# Designing a minibinder against NAD(P)H-quinone oxidoreductase subunit J

How can a small helical protein grip a surface that mixes aromatic rings with charges of both signs? Rings favor nonpolar company, while charged groups and exposed backbone need polar partners to replace the water they lose. That problem arises on the strands and loops of NAD(P)H-quinone oxidoreductase subunit J from Nitrososphaerota.

Target sequence: MEKAIANVNKENHVELKEDSNYPLSSELLSSLANNFGDKVGIVYKKEFRSKIMVKPENLVEVALFLRNHHGFDHAESASGTDYPADNEIELNYHLGSYSNTDYYPYIVILSTRVNRDDPKSNSLINIFPSVEYHERETYEMLGVYFLGHPRNERFILPEDWADIPPLRKDFRIKGR

Starting 64-residue binder: MSEERKEAEKALEKALELAQKLKEEGYDEETVNRIKSIGFRRALLFLGPDDDDVAEELYRKYIR

Computed backbone of the complex, before any changes:
């Protein structure tokens, strides 16, 4: 579903019977709702995965909560997706656990959206060191600046492409 | 879709082989099951939310 962030509305939050069919997701998402309320939107939930959406200003706080209270101590991947119709870039962190046995088979996807014209997000490198190269790649390919990341610099693209990130869907149109 | 399932199965098979070797080396059941569960999570990276039936099938067949 490529509709706007508004699609992460609260309908999933009110479907109590469906919540009980996915025990791990229900436990995690209830904990997030109790601690963050409307700051955490549920995009979907499944048996072994869920996706949540937060505003950029809440990203670090929610990431720390997931690590410290539920043992999501490893980012398996981090990536970006361009949404030009919404004027946004979506960042997705796939988080797993090596320390919480209940969540060994589980992925939570922590997502946020940043403004496409000034795309900045706080780096999660100090929470999940494994994102170092993932965030560098996202910076190079989509132009998202990660505040606090030590290597916000290009390493793949030629210098004359530096101001037009090639994975943006309007790459050829942004001419002047 | 079938390429994603193939990659997930390949990742899972790799974890199951490691788990079997650990079992043969005398590691306890808890350690063996931990490796299988983490291997399943690695396999999930190749699947999406539309593949939940595949994920549940693989879990039931190989993990539980």
């Amino acid at each position: 579903m490529e509709k706007a962030i508004a699609n992460v509305n609260k309908e999933n939050h009110v479907e109590l019977k469906e919540d009980s069919n996915y025990p791990l997701s229900s436990e995690l998402l209830s904990s997030l709702a109790n601690n963050f309320g409307d700051k955490v939107g549920i995009v979907y939930k499944k048996e072994f995965r869920s996706k949540i959406m937060v505003k950029p200003e809440n990203l670090v706080e929610v990431a720390l909560f997931l690590r410290n209270h539920h043992g999501f101590d490893h980012a398996e991947s981090a990536s970006g997706t361009d949404y030009p119709a919404d004027n946004e870039i979506e960042l997705n962190y796939h988080l797993g656990s090596y320390s919480n046995t209940d969540y060994y088979p589980y992925i939570v996807i922590l997502s946020t959206r940043v403004n496409r014209d000034d795309p900045k997000s706080n780096s999660l490198i100090n929470i999940f060191p494994s994102v170092e190269y993932h965030e560098r790649e996202t910076y190079e390919m989509l132009g998202v600046y990660f505040l606090g990341h030590p290597r916000n610099e290009r390493f793949i693209l030629p210098e004359d492409w530096a101001d037009i990130p090639p994975l943006r869907k309007d790459f050829r149109i942004k001419g002047r | 879709m079938s390429e994603e399932r193939k990659e997930a199965e390949k990742a899972l098979e790799k974890a199951l082989e490691l788990a079997q070797k650990l079992k043969e080396e005398g590691y306890d059941e808890e350690t063996v099951n931990r490796i299988k569960s983490i291997g399943f999570r690695r396999a999930l990276l190749f699947l999406g939310p539309d593949d939940d039936d595949v994920a549940e099938e693989l879990y039931r067949k190989y993990i539980r």

All structures and binding outcomes here are computed, not measured. Each candidate is made from and compared with the incumbent, the best design so far. Substitutions always refer to the binder.

## Candidate 1: R34K

Q: Arg34, in helix 2, hydrogen-bonds to and rests against the target's Tyr104. What does R34K do?

A: It is predicted to bind better and becomes the incumbent. Lysine still lies against Tyr104 but hydrogen-bonds to the backbone of the target's Tyr98. Its compact amine may suit that partner well.

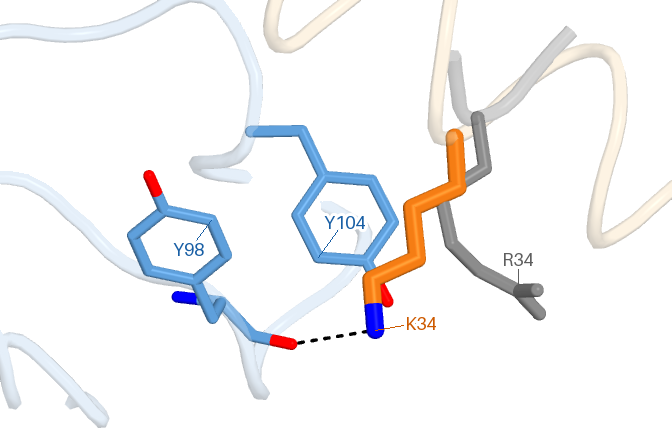
R34K beside the target's Tyr98 and Tyr104, with the old side chain gray, the new one orange and target residues blue. In every panel, a dashed line is a polar contact in that particular model; only those that persist from model to model count as bonds in the text.

## Candidate 2: E3P/I35V

Q: Neither Glu3 in helix 1 nor Ile35 in helix 2 steadily touches the target. Can E3P/I35V matter?

A: The predicted effect is positive, and both substitutions are kept. Neither new residue makes steady contact, so the interface does not explain the gain.

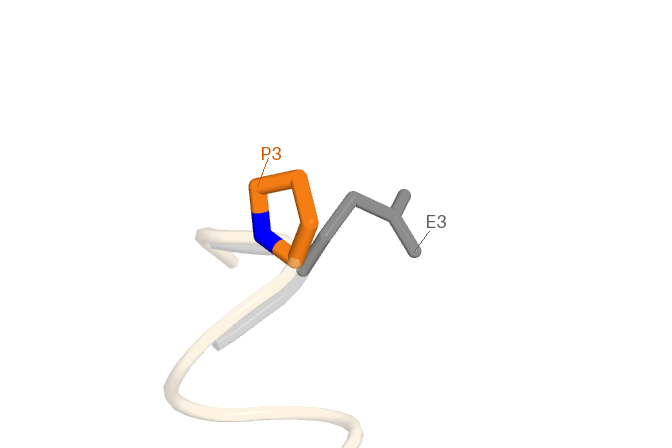
E3P, with no target residue close enough to draw.

## Candidate 3: F40L

Q: Phe40, in helix 2, nestles against the target's Phe48 and Pro105. How does F40L fare?

A: It is predicted to bind far worse and is dropped. No reliable bound arrangement emerges. Leucine is also nonpolar, but probably cannot replace the broad, flat face of a ring.

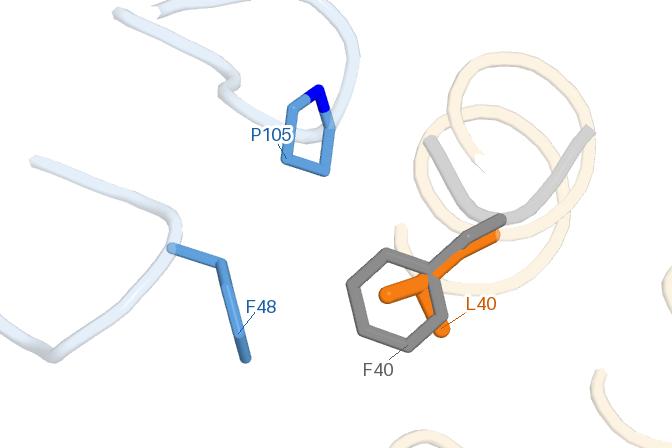
F40L with the target's Phe48 and Pro105.

## Candidate 4: R41W

Q: Arg41, in helix 2, forms a salt bridge with the target's Glu76. It also lies against target residues Gly96, Ser97, Pro105, Tyr106 and Ile107, and hydrogen-bonds to the backbone of Ser97 and Tyr104. What follows from R41W?

A: The predicted effect is strongly negative, so arginine stays. The binder's placement becomes uncertain. Tryptophan offers bulk, but presumably lacks the charge and spread of hydrogen-bond donors this site favors.

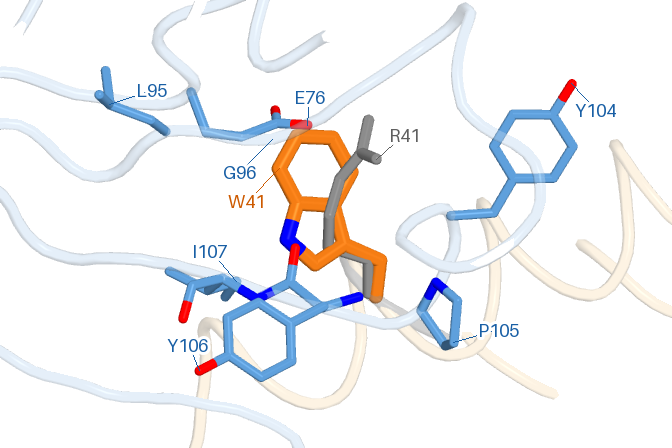
R41W laid onto the incumbent's pose, near target residues including Glu76, Tyr104 and Ile107.

## Candidate 5: R41E/L47F

Q: Arg41 pairs with the target's Glu76, while the backbone of Leu47, in the following loop, hydrogen-bonds to the target's Arg49. What about R41E/L47F?

A: This pair is expected to hurt greatly and is discarded. No dependable complex is modelled. Glu41 would likely repel Glu76, although this candidate cannot separate the two substitutions.

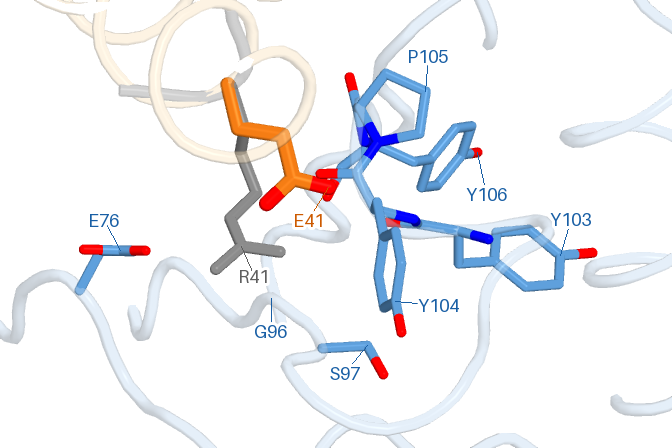
R41E laid onto the incumbent's pose, near target residues including Glu76, Ser97 and Tyr104.

## Candidate 6: A55V/E56I

Q: In helix 3, Ala55 grazes the target's Phe48, and Glu56 sits against the target's like-charged Glu47. What does A55V/E56I bring?

A: It is expected to help and becomes the incumbent. Val55 makes no steady contact, while Ile56 settles against Phe48. The binder's Pro49 and Asp50 now reach the target's Lys46, Asp50 through a salt bridge, and its Asp52 moves from Lys46 to the target's Arg49. Trading repulsion for nonpolar contact is a plausible reason, though neither substitution is tested alone.

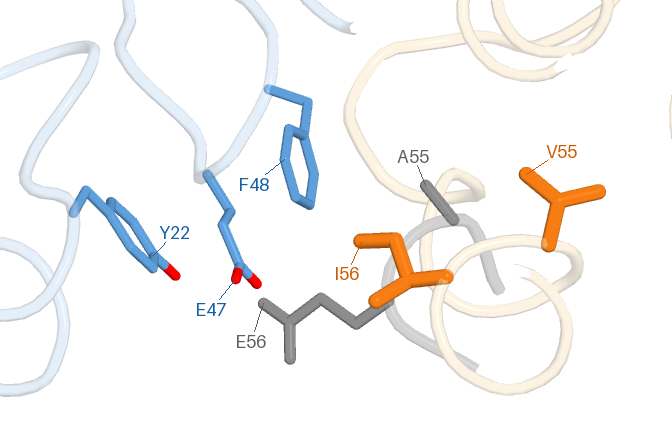
A55V/E56I with the target's Tyr22, Glu47 and Phe48.

## Candidate 7: L47F

Q: The loop residue Leu47 meets the target's Arg49 through a backbone hydrogen bond. What does L47F do alone?

A: Predicted binding is far worse, and leucine remains. The backbone bond survives, but the binder's Tyr59 leaves the target's Phe48 and Pro105, and its Arg60 loses a salt bridge to the target's Glu47. The larger ring may push helix 3 out of position.

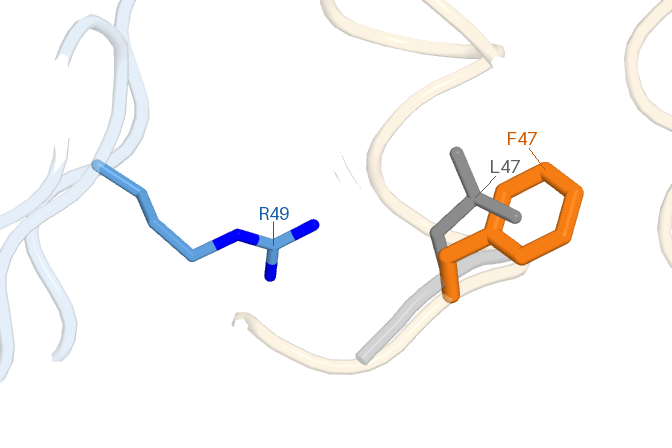
L47F with the target's Arg49.

## Candidate 8: E17D

Q: Glu17, in helix 1, has no steady target contact. Does E17D make a difference?

A: Predicted binding is about the same, so the incumbent stands. Asp17 also makes no steady contact, and the binder's Arg41 stops packing against the target's Ser97. Keeping the charge away from the interface probably disturbs little.

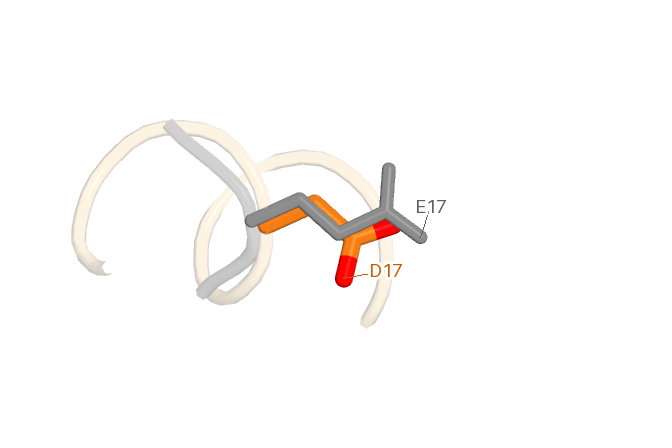
E17D, with no target residue near enough to show.

## Candidate 9: S37Q

Q: Ser37, in helix 2, touches the target's Tyr104 and Pro105. How does S37Q compare?

A: The predicted effect is neutral, and serine stays. Gln37 touches only Tyr104, while the binder's Lys34 gains contact with the target's Tyr98. The backbone bond to the target's Arg49 passes from the binder's Leu44 to its Gly48, and the loop lets go of the target's Lys46. Gains and losses may cancel.

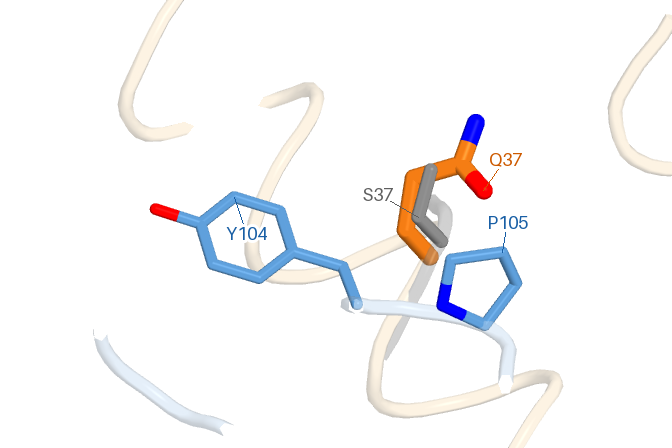
S37Q with the target's Tyr104 and Pro105.

## Candidate 10: R41K/L45W

Q: Arg41 bridges to the target's Glu76, and Leu45, also in helix 2, rests on the target's Glu76, His94 and Ile107. What comes of R41K/L45W?

A: The pair is predicted to bind much worse and is set aside. Its docking is unresolved. Lysine keeps the charge but may miss arginine's hydrogen bonds, and tryptophan may crowd the site. Either could be responsible.

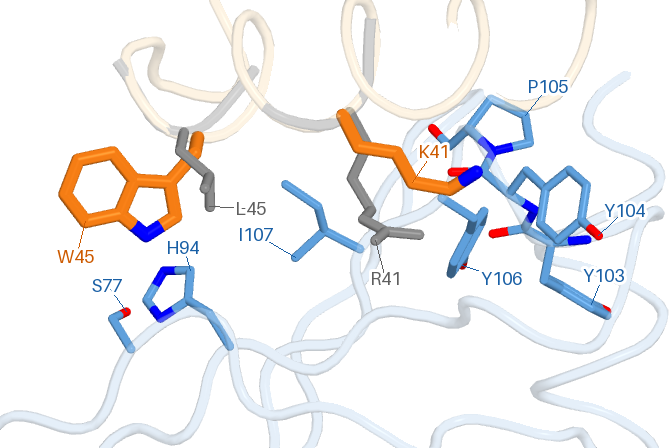
R41K/L45W laid onto the incumbent's pose, near target residues including His94, Tyr104 and Ile107.

## Candidate 11: D52P/I56V

Q: In helix 3, Asp52 forms a salt bridge with the target's Arg49, and Ile56 leans on the target's Phe48. What is the effect of D52P/I56V?

A: A large negative effect is predicted, so neither is kept. Pro52 has no steady contact, Val56 only brushes the target's Glu47, and the loop loses the target's Lys46. Lost charge pairing, a backbone constrained by proline and valine's shorter reach could each contribute.

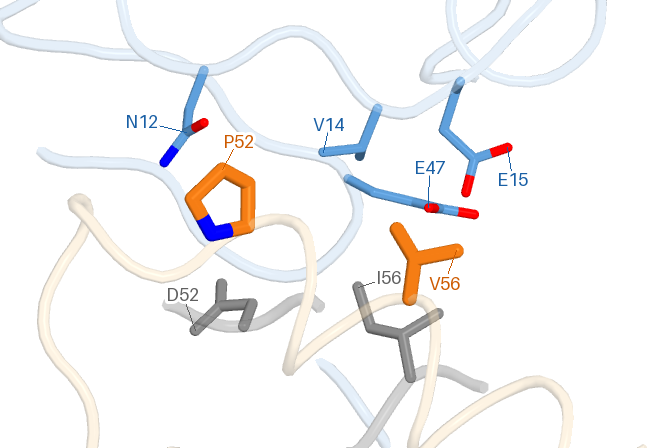
D52P/I56V, with the old binder laid onto the new pose, near the target's Asn12, Val14, Glu15 and Glu47.

## Candidate 12: R41Y/D50N

Q: Arg41 and the loop's Asp50 form salt bridges with the target's Glu76 and Lys46, respectively. How does R41Y/D50N do?

A: It is expected to hurt badly, and the incumbent holds. No trustworthy pose is found. Both charges disappear, but Arg41 is the likelier loss, since candidate 9 gives up the Asp50 bridge without a predicted cost.

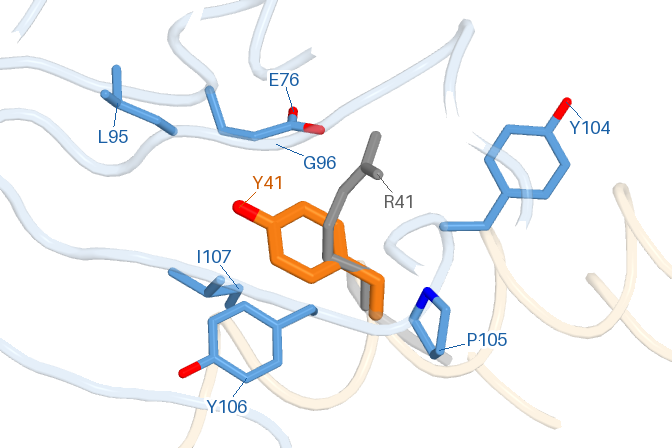
R41Y laid onto the incumbent's pose, near target residues including Glu76, Gly96 and Tyr106.

## Candidate 13: D28S/S37Q

Q: The loop residue Asp28 has no steady target contact, while Ser37 meets the target's Tyr104 and Pro105. What does D28S/S37Q change?

A: Predicted binding is essentially level, and neither is adopted. Ser28 makes no steady contact, and Gln37 touches both Tyr104 and Pro105. The other shifts seen in candidate 9 recur, suggesting that the interface accommodates either serine or glutamine here.

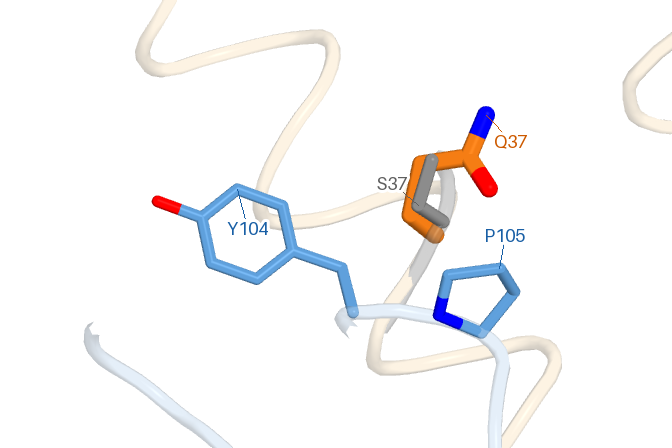
S37Q with the target's Tyr104 and Pro105.

## Candidate 14: R41H/D52E

Q: Arg41 pairs with the target's Glu76, and Asp52 with the target's Arg49. What happens with R41H/D52E?

A: This candidate is predicted to bind far worse and is not retained. His41 hydrogen-bonds to Glu76 and to the backbone of the target's Tyr104 and Tyr106, but forms no salt bridge. Glu52 leaves Arg49 for the target's Lys46 and Phe48 backbone. The new hydrogen bonds apparently cannot make up for the lost charge pairs, though each substitution's share is unknown.

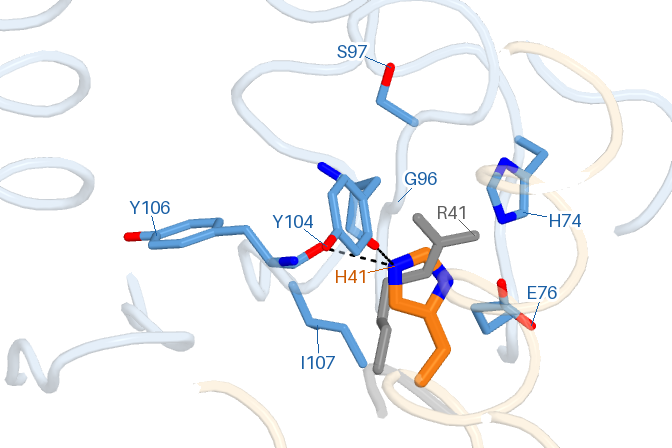
R41H near target residues including Glu76, Tyr104 and Tyr106.

## Candidate 15: R42S/D50Y

Q: Arg42, in helix 2, hydrogen-bonds to the target's Tyr98, and Asp50 pairs with the target's Lys46. Where does R42S/D50Y land?

A: The predicted effect is negative, so both original residues stay. Ser42 only skims the target's Glu76, Tyr50 has no steady contact, and the loop's contacts rearrange. Serine is probably too short to reach Tyr98, but Tyr50 may also contribute.

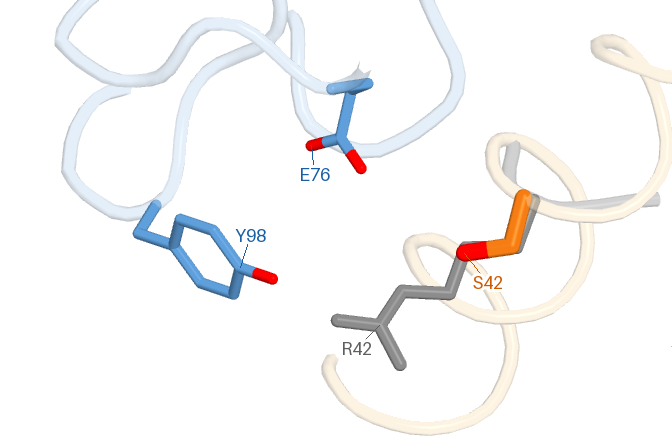
R42S with the target's Glu76 and Tyr98.

## Candidate 16: R41E/R60L

Q: Arg41 bridges to the target's Glu76, and Arg60, in helix 3, to the target's Glu47. How does R41E/R60L fare?

A: Much worse binding is predicted, and the incumbent remains. The binder has no well-defined placement. Both arginines lose their charge pairing and Glu41 would face another acid, so the role of Arg60 alone stays unclear.

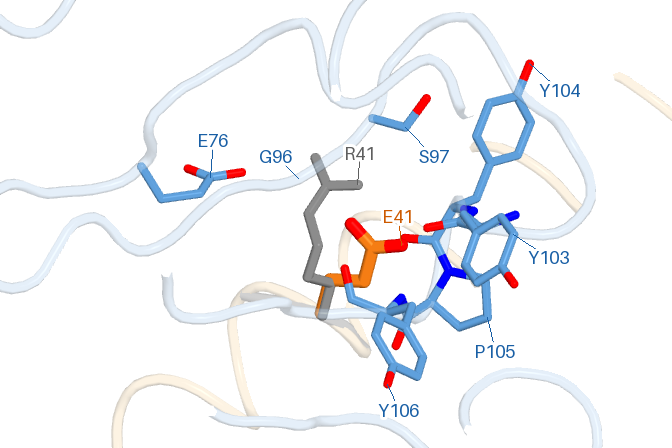
R41E laid onto the incumbent's pose, near target residues including Glu76, Gly96 and Tyr104.

## What this target wants

The best design is candidate 6, carrying E3P/R34K/I35V/A55V/E56I. It is predicted to bind far better than the start, with a confidently modelled interface.

Final sequence: MSPERKEAEKALEKALELAQKLKEEGYDEETVNKVKSIGFRRALLFLGPDDDDVVIELYRKYIR

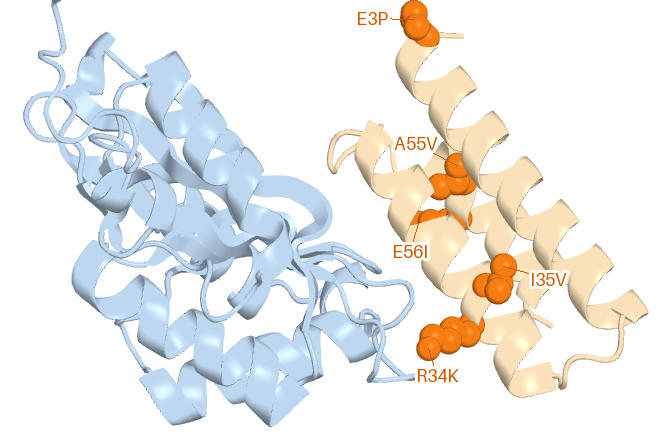
The final complex, with the target pale blue, the binder pale orange and side chains that differ from the start as orange spheres.

The predictions favor arginine at binder position 41, where it pairs with the target's Glu76 and hydrogen-bonds to nearby backbone. Every candidate replacing it is predicted to bind far worse, although only tryptophan is tested alone.

Around the target's Phe48, Pro105 and Ile107, they favor a nonpolar surface: an aromatic ring at binder position 40, supported in the model by Leu44, Leu45, Ile56 and Tyr59. Near the target's Tyr98, they favor lysine at binder position 34 and, less certainly, arginine at 42. The binder's Asp52 and Arg60 complement the target's Arg49 and Glu47, though neither is tested alone. Position 37 accepts serine or glutamine.

The predictions argue against leucine at binder position 40, phenylalanine at 47 and, more tentatively, an acid at 56 beside the target's Glu47.